# Designing a minibinder for the ribonuclease VapC

Target, VapC from the Terrabacteria group: MATPLVTADTSLIVASLLQWHPLHARAAALLREVRRVPAHALAESFSVLTRLPAQRALRPDLAIRALHGAFPEEPWSLSPAGYQSTLSRLAEAGWGGGRVYDAVIGGTAAEGGARLLSADRRALPTYALVGAAYELVD

Starting binder, 70 residues: MRMSREEALREIERLLAGVLGEDEARRIVDRLRSARSAEEIFDRAIEEIRKNKNPFVRALLVEVLEELRR

Predicted starting complex, target first:
């Protein structure tokens, strides 16, 4: 029997890479066997890691090395049809703006049949909207 | 080696702080201050990183430290 597929959003990815993060130990343990994440979560993680305050900001070359090293398999991408469906669901809900990025991550996980682990409680309604099977890590 | 001793300490601290946090980076760098050259500093830094219990952190930081030394 195949192990259920698991992936992560930006919040958990970032926590898993930064040893000083309060959730690091849990995120690292949960993601130990996770080798593929949504492509947009990689992009968003790169942005977050390189914009951390003060001495904590990673150099871009370190950030990409950390991401590729931790998640070496080809990331999931949302199909063109998946994008259309995701945007339609947001429009029907009357949601817009930055929620689109959470929706793409959630839609990607849903399309890939993976359970989406997240440390971001505020993203969960968007994940629910696009049909992702999510789990909050706190 | 192109870096001075003081430059090596500074660059290593900056590199480590992002992943390990400022306090741990400072503790490691403080242990390296007795080294007499930038080359010895990098050798000792890599030795310190190899003690880290997280295998991902070890592999990542050792690789980046080797590149920075060049």
């Amino acid at each position: 029997m195949a192990t259920p597929l698991v992936t992560a959003d930006t919040s958990l990815i970032v926590a898993s890479l930064l040893q000083w993060h309060p959730l690091h130990a849990r995120a690292a343990a949960l993601l130990r066997e996770v080798r593929r994440v949504p492509a947009h979560a990689l992009a968003e993680s790169f942005s977050v890691l390189t914009r951390l305050p003060a001495q904590r900001a990673l150099r871009p070359d370190l950030a990409i090395r950390a991401l590729h090293g931790a998640f070496p398999e080809e990331p999931w991408s949302l199909s063109p049809a998946g994008y259309q469906s995701t945007l339609s669901r947001l429009a029907e809900a009357g949601w817009g703006g930055g929620r689109v990025y959470d929706a793409v991550i959630g839609g990607t996980a849903a399309e890939g049949g993976a359970r989406l682990l997240s440390a971001d409680r505020r993203a969960l309604p968007t994940y629910a909207l696009v049909g992702a099977a999510y789990e909050l890590v706190d | 080696m192109r870096m001075s001793r003081e430059e090596a300490l500074r660059e290593i601290e900056r590199l480590l702080a992002g992943v390990l946090g400022e306090d741990e980076a400072r503790r490691i760098v403080d242990r390296l201050r007795s080294a007499r050259s930038a080359e010895e500093i990098f050798d000792r830094a890599i030795e310190e990183i190899r003690k880290n219990k997280n295998p991902f952190v070890r592999a990542l930081l050792v690789e980046v430290l080797e590149e920075l030394r060049r």

The site on VapC combines helical residues (L17, H24, D61, L62, R65, A66, G69, A70) with loop residues (L18 to W20, Q55, R56, L58, R59). The binder meets it mainly through helix 1, helix 4 and the loop carrying N52 and N54. All structures and binding effects here are computed, not measured.

## Helix 4 and helix 1

The first mutant is V57I, in helix 4, where valine only grazes target Q19. It comes out ahead of the start in the prediction and becomes the current lead. Isoleucine rests against Q19, so its extra carbon probably closes a small gap.

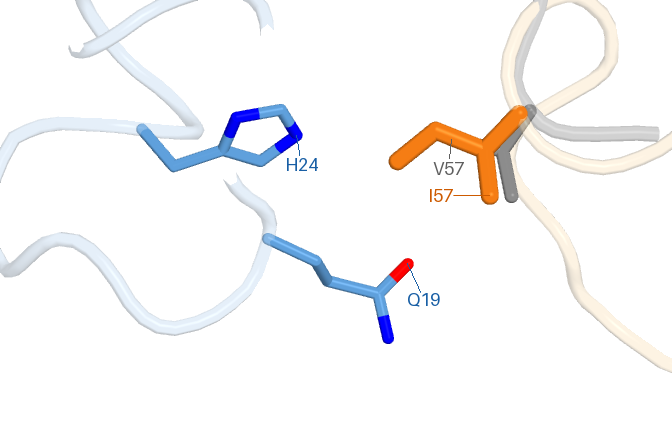
V57I beside target Q19 and H24, with the old side chain gray, the new one orange and target residues blue. Here and below, any dashes link polar atoms that lie close in one sampled model; the description keeps to bonds found in a majority of the models.

V64Y replaces a helix 4 valine that leans on target R65. The prediction puts it ahead, and the change is kept. Tyrosine hydrogen-bonds to target D61 and lies against D61, L62 and R65. This broader contact apparently outweighs the loss of binder E63's packing and salt bridge with R65.

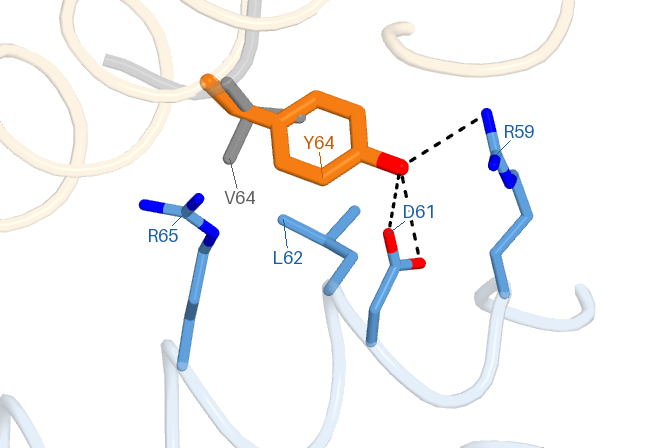
V64Y with target R59, D61, L62 and R65.

In helix 1, A17M lengthens a side chain that touches target Q55. This mutant comes out ahead and takes over as the current lead. Methionine has the same partner and may simply cover more of it.

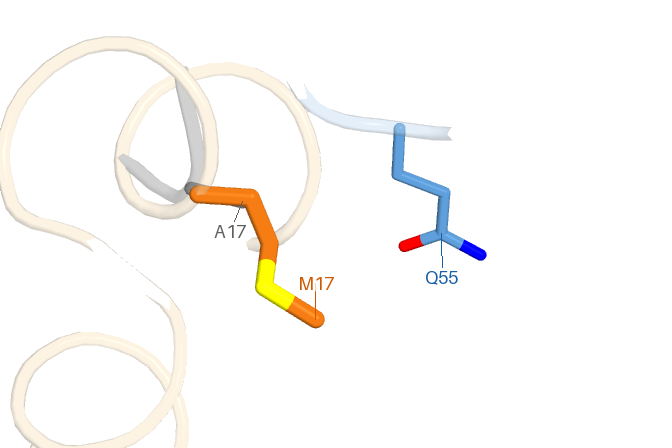
A17M next to target Q55.

L15F puts an aromatic ring where a helix 1 leucine meets target L62. It falls far behind in the prediction. Phenylalanine still meets L62, and binder V19 gains target L58, so the contacts do not explain the drop. The ring may be too bulky here.

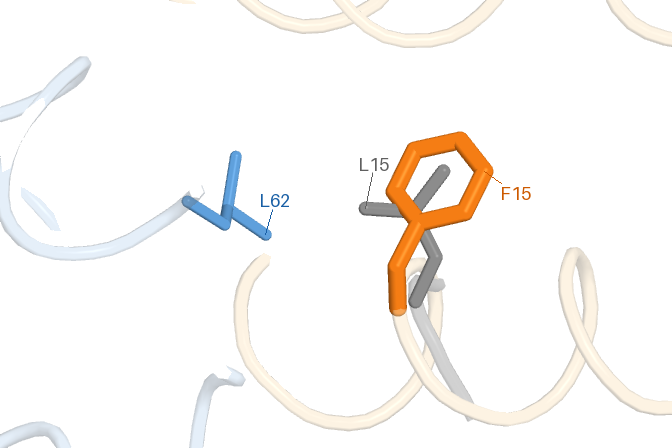
L15F next to target L62.

## Around target Q19, W20 and R59

Binder loop residue N52 hydrogen-bonds to target Q19, and the next mutant is N52P. It comes out behind the current lead. Proline hardly reaches Q19, while binder I57 shifts from Q19 to target L17 and H24. Losing the hydrogen bond and stiffening the loop are both plausible costs.

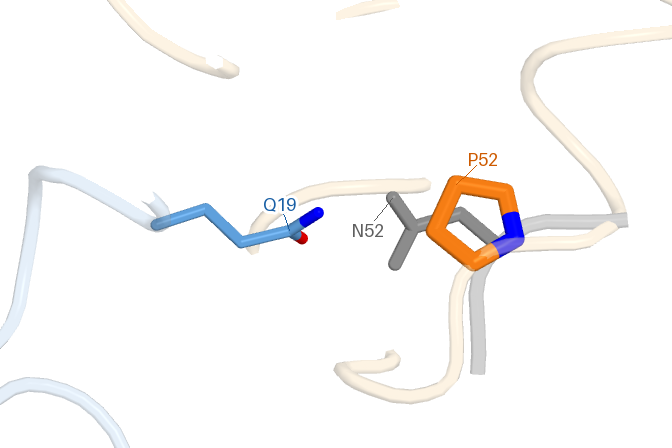
N52P beside target Q19.

G18A and I57Q come together, changing the helix 1 glycine whose backbone hydrogen-bonds to target W20 and the isoleucine against target Q19. The pair lands far behind. The binder cannot be placed reliably, so there are no new contacts to read, and neither change can be singled out.

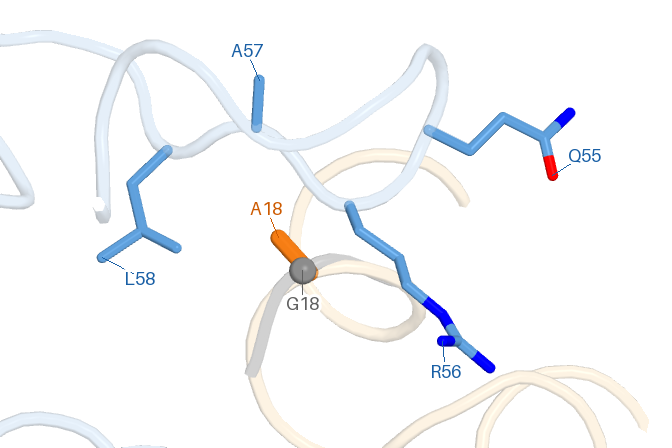
G18A with target Q55, R56, A57 and L58.

V19Y enlarges a helix 1 residue joined to target Q19 by a hydrogen bond between their backbones. In the prediction it trails by a wide margin. No dependable bound arrangement emerges. Tyrosine probably needs more room than the closely paired backbones leave.

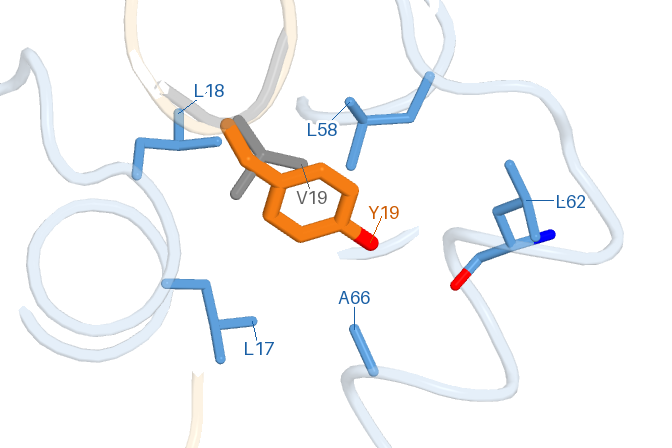
V19Y among target L17, L18, L58, L62 and A66.

E11P replaces a helix 1 glutamate that forms a salt bridge with target R59. The mutant comes out behind. Proline makes no lasting contact with the target, and the cost may reflect the missing charge, a disturbed helix or both.

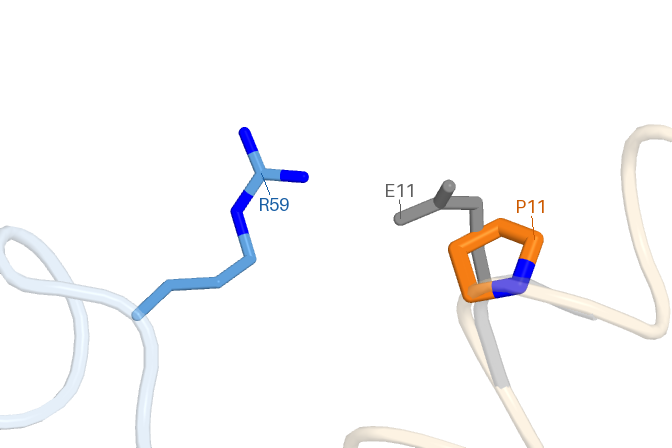
E11P near target R59.

G18A is next paired with L60I. Binder G18 bonds to target W20, and L60 in helix 4 sits against target L62, R65 and A66. The prediction places the pair behind the current lead. Alanine keeps the backbone bond and adds target R56 and L58, while isoleucine retains only A66. Thinner packing at position 60 is a plausible cause, though neither change is tested alone.

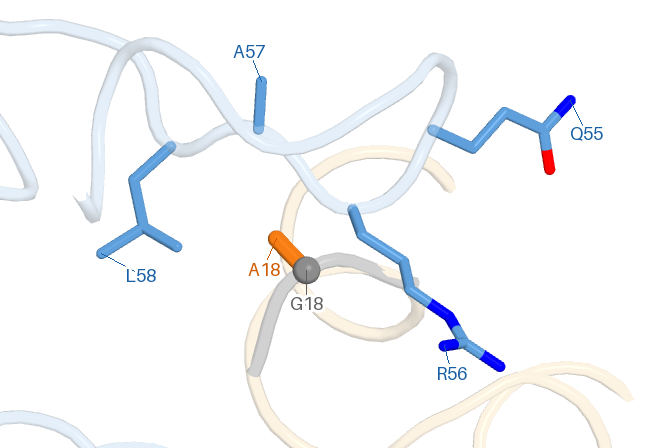
G18A alongside target Q55, R56, A57 and L58.

I57H brings a polar ring to the helix 4 position that rests on target Q19. It comes out far behind. Histidine still touches Q19 and hydrogen-bonds to the backbone of target L17, and binder E67 gains a salt bridge with target R65. These gains leave the result unexplained, although partly burying a polar ring may cost more than they return.

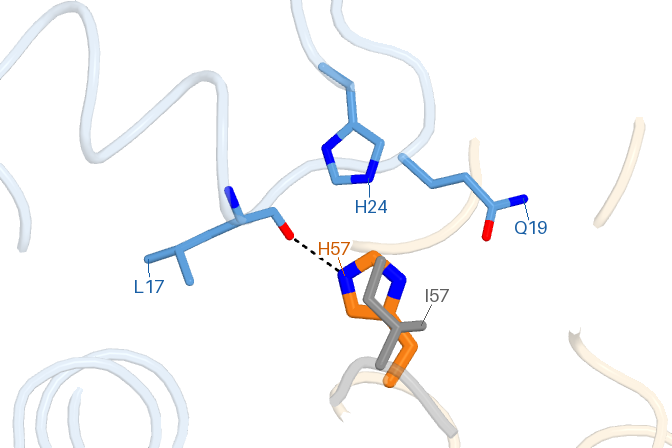
I57H with target L17, Q19 and H24.

I57P swaps the same isoleucine, against target Q19, for proline. The current lead stays ahead in the prediction. Proline only brushes Q19, and binder L15 loses target L62, although binder V19 picks up target L58 and binder E63 forms a salt bridge with target R65. Like valine, proline may be too short to fill the space.

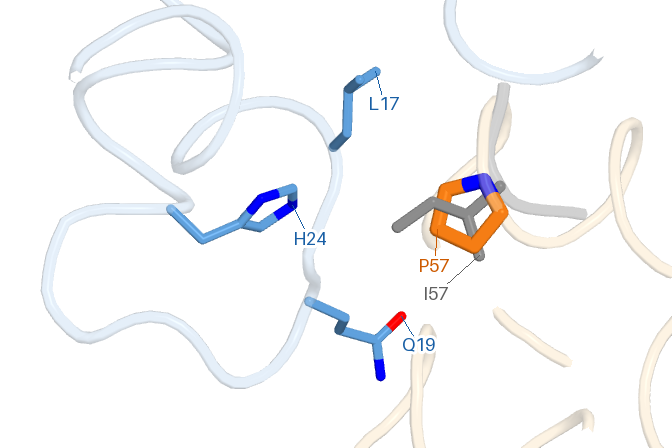
I57P with target L17, Q19 and H24.

G18I and I57E put a branched side chain on the residue bonded to target W20 and a charge on the one touching target Q19. This mutant finishes far behind, without a trustworthy placement on VapC. Crowding at position 18 and a partly buried charge at 57 could each contribute.

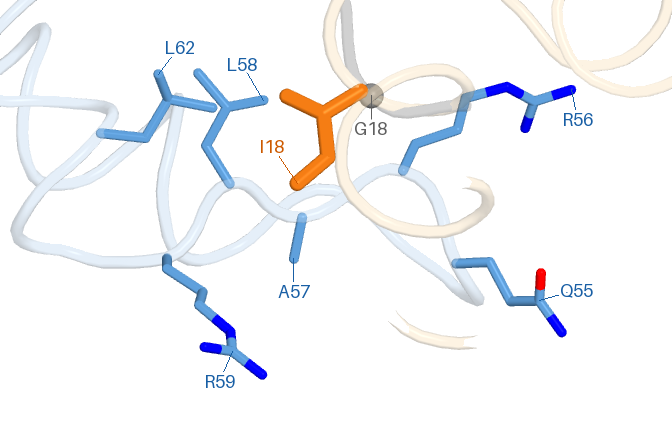
G18I, with the mutant laid onto the earlier design's pose, near target Q55, R56, A57, L58, R59 and L62.

## Around target L58 and the helix from D61 to A70

E13M and L15V both lie in helix 1, where E13 has no stable target partner and L15 touches target L62. Together they come out ahead, and both pass into the current lead. M13 also lacks a stable partner and V15 scarcely reaches L62, but binder M17 gains target R56 and binder V19 gains target L58. A smaller residue at 15 may let the helix settle against the target loop, which would fit the L15F result, but E13M's share is unknown.

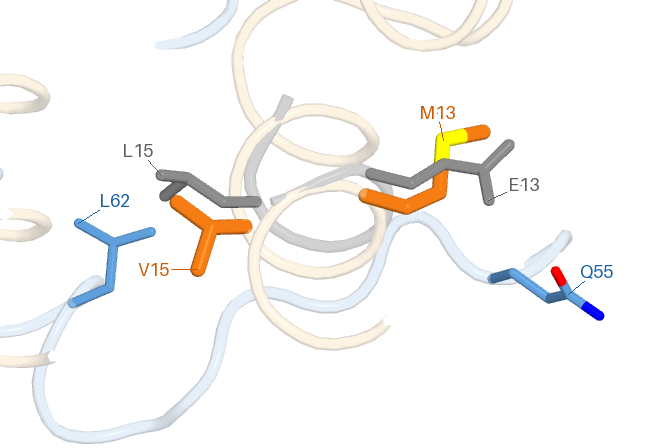
L15V and E13M with target Q55 and L62.

The next mutant combines V19I and Y64L. Binder V19 pairs with the backbone of target Q19 and touches L58, while binder Y64 bonds to target D61 and covers L62 and R65. The prediction leaves it far behind. Isoleucine preserves valine's contacts, whereas leucine gives up D61 and touches target L62, R65 and A66.

Elsewhere, binder F56 loses target A66 and G69, and binder R14 moves away from the like charge of target R59. Binder I57, L60 and E63 gain target H24, L17 and R65, respectively. Helix 4 seems to sit differently, perhaps less well, and either change could be responsible.

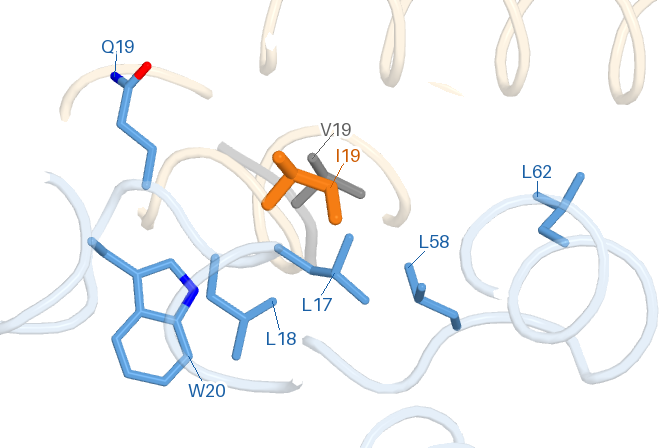
V19I among target L17, L18, Q19, W20, L58 and L62.

Y64T alone removes the ring that spans target D61, L62 and R65. It comes out behind. Threonine touches L62 and hydrogen-bonds to R65 but misses D61, suggesting that tyrosine's reach matters more than simply having a hydroxyl.

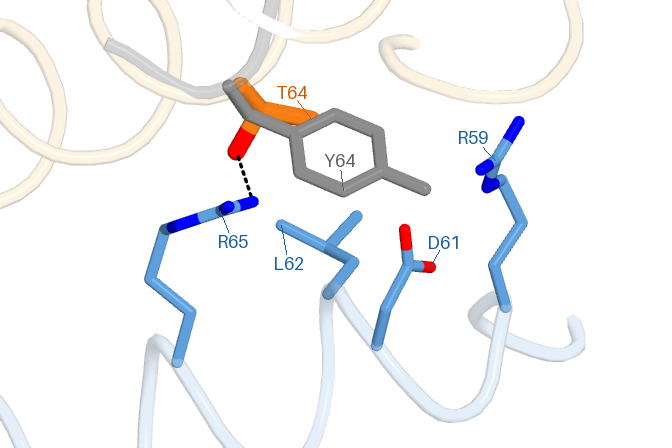
Y64T with target R59, D61, L62 and R65.

N54G and Y64V change the loop asparagine bonded to target H24 and the tyrosine bonded to target D61. The pair drops far behind in the prediction, and its position on the target is uncertain. Valine has already trailed tyrosine at 64, and a more flexible loop without the asparagine may add to that cost.

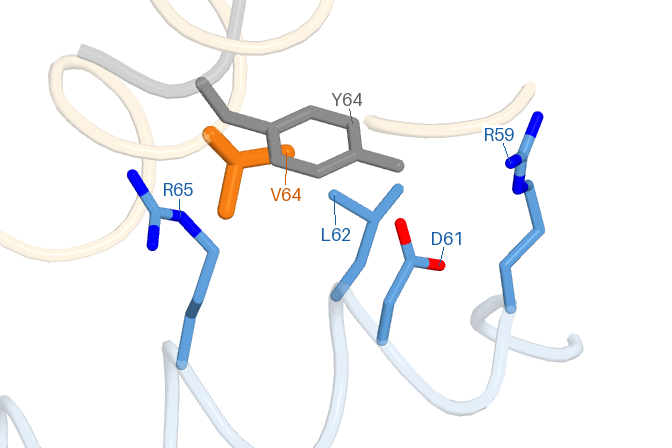
Y64V with target R59, D61, L62 and R65.

G18Y enlarges the glycine bonded to target W20, while F56V shrinks the helix 4 residue lying across target L17, A66, G69 and A70. This combination comes out far behind the current lead. No convincing complex forms in the model. A clash at 18 or lost hydrophobic contact at 56 could account for it, but the effects cannot be separated.

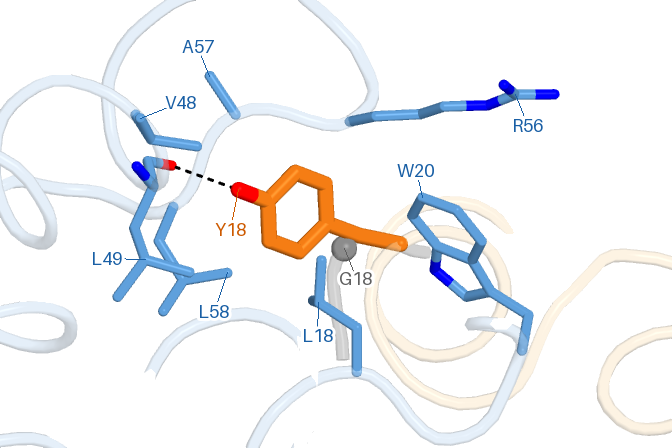
G18Y with target L18, W20, V48, L49, R56, A57 and L58.

## The whole interface

The best design carries E13M, L15V, A17M, V57I and V64Y. It comes out far ahead of the start in the prediction, with a confidently modelled interface.

Final binder: MRMSREEALREIMRVLMGVLGEDEARRIVDRLRSARSAEEIFDRAIEEIRKNKNPFIRALLVEYLEELRR

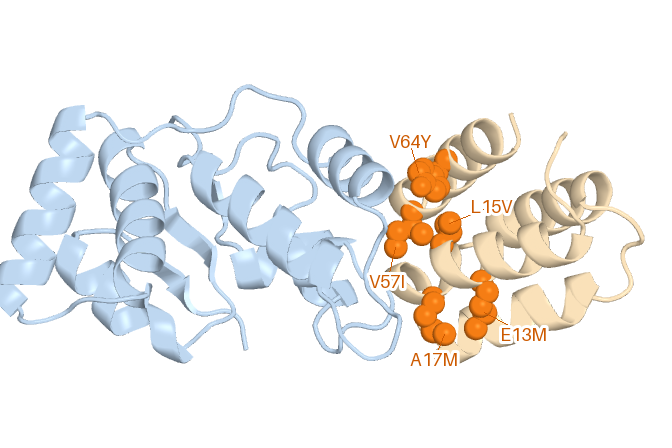
The final complex, with VapC pale blue, the binder pale orange and side chains that differ from the start as orange spheres.

On binder helix 4, the predictions favor isoleucine at 57 against target Q19 and tyrosine at 64, long enough to bond to target D61 while covering L62 and R65. Binder F56 and L60 supply the neighboring hydrophobic contact, though each is changed only in a pair.

On helix 1, they favor methionine at 17, glutamate over proline at 11 facing target R59, and compact G18 and V19, whose backbones bond to target W20 and Q19. The case for glycine at 18, like that for M13 and V15, rests on paired changes. In the binder loop, N52 and N54 provide hydrogen bonds to target Q19 and H24.

The predictions disfavor aromatic bulk at binder positions 15 and 19, proline at 11, 52 and 57, and short side chains at 64. They also disfavor histidine at 57 and, less certainly, other polar or charged residues there.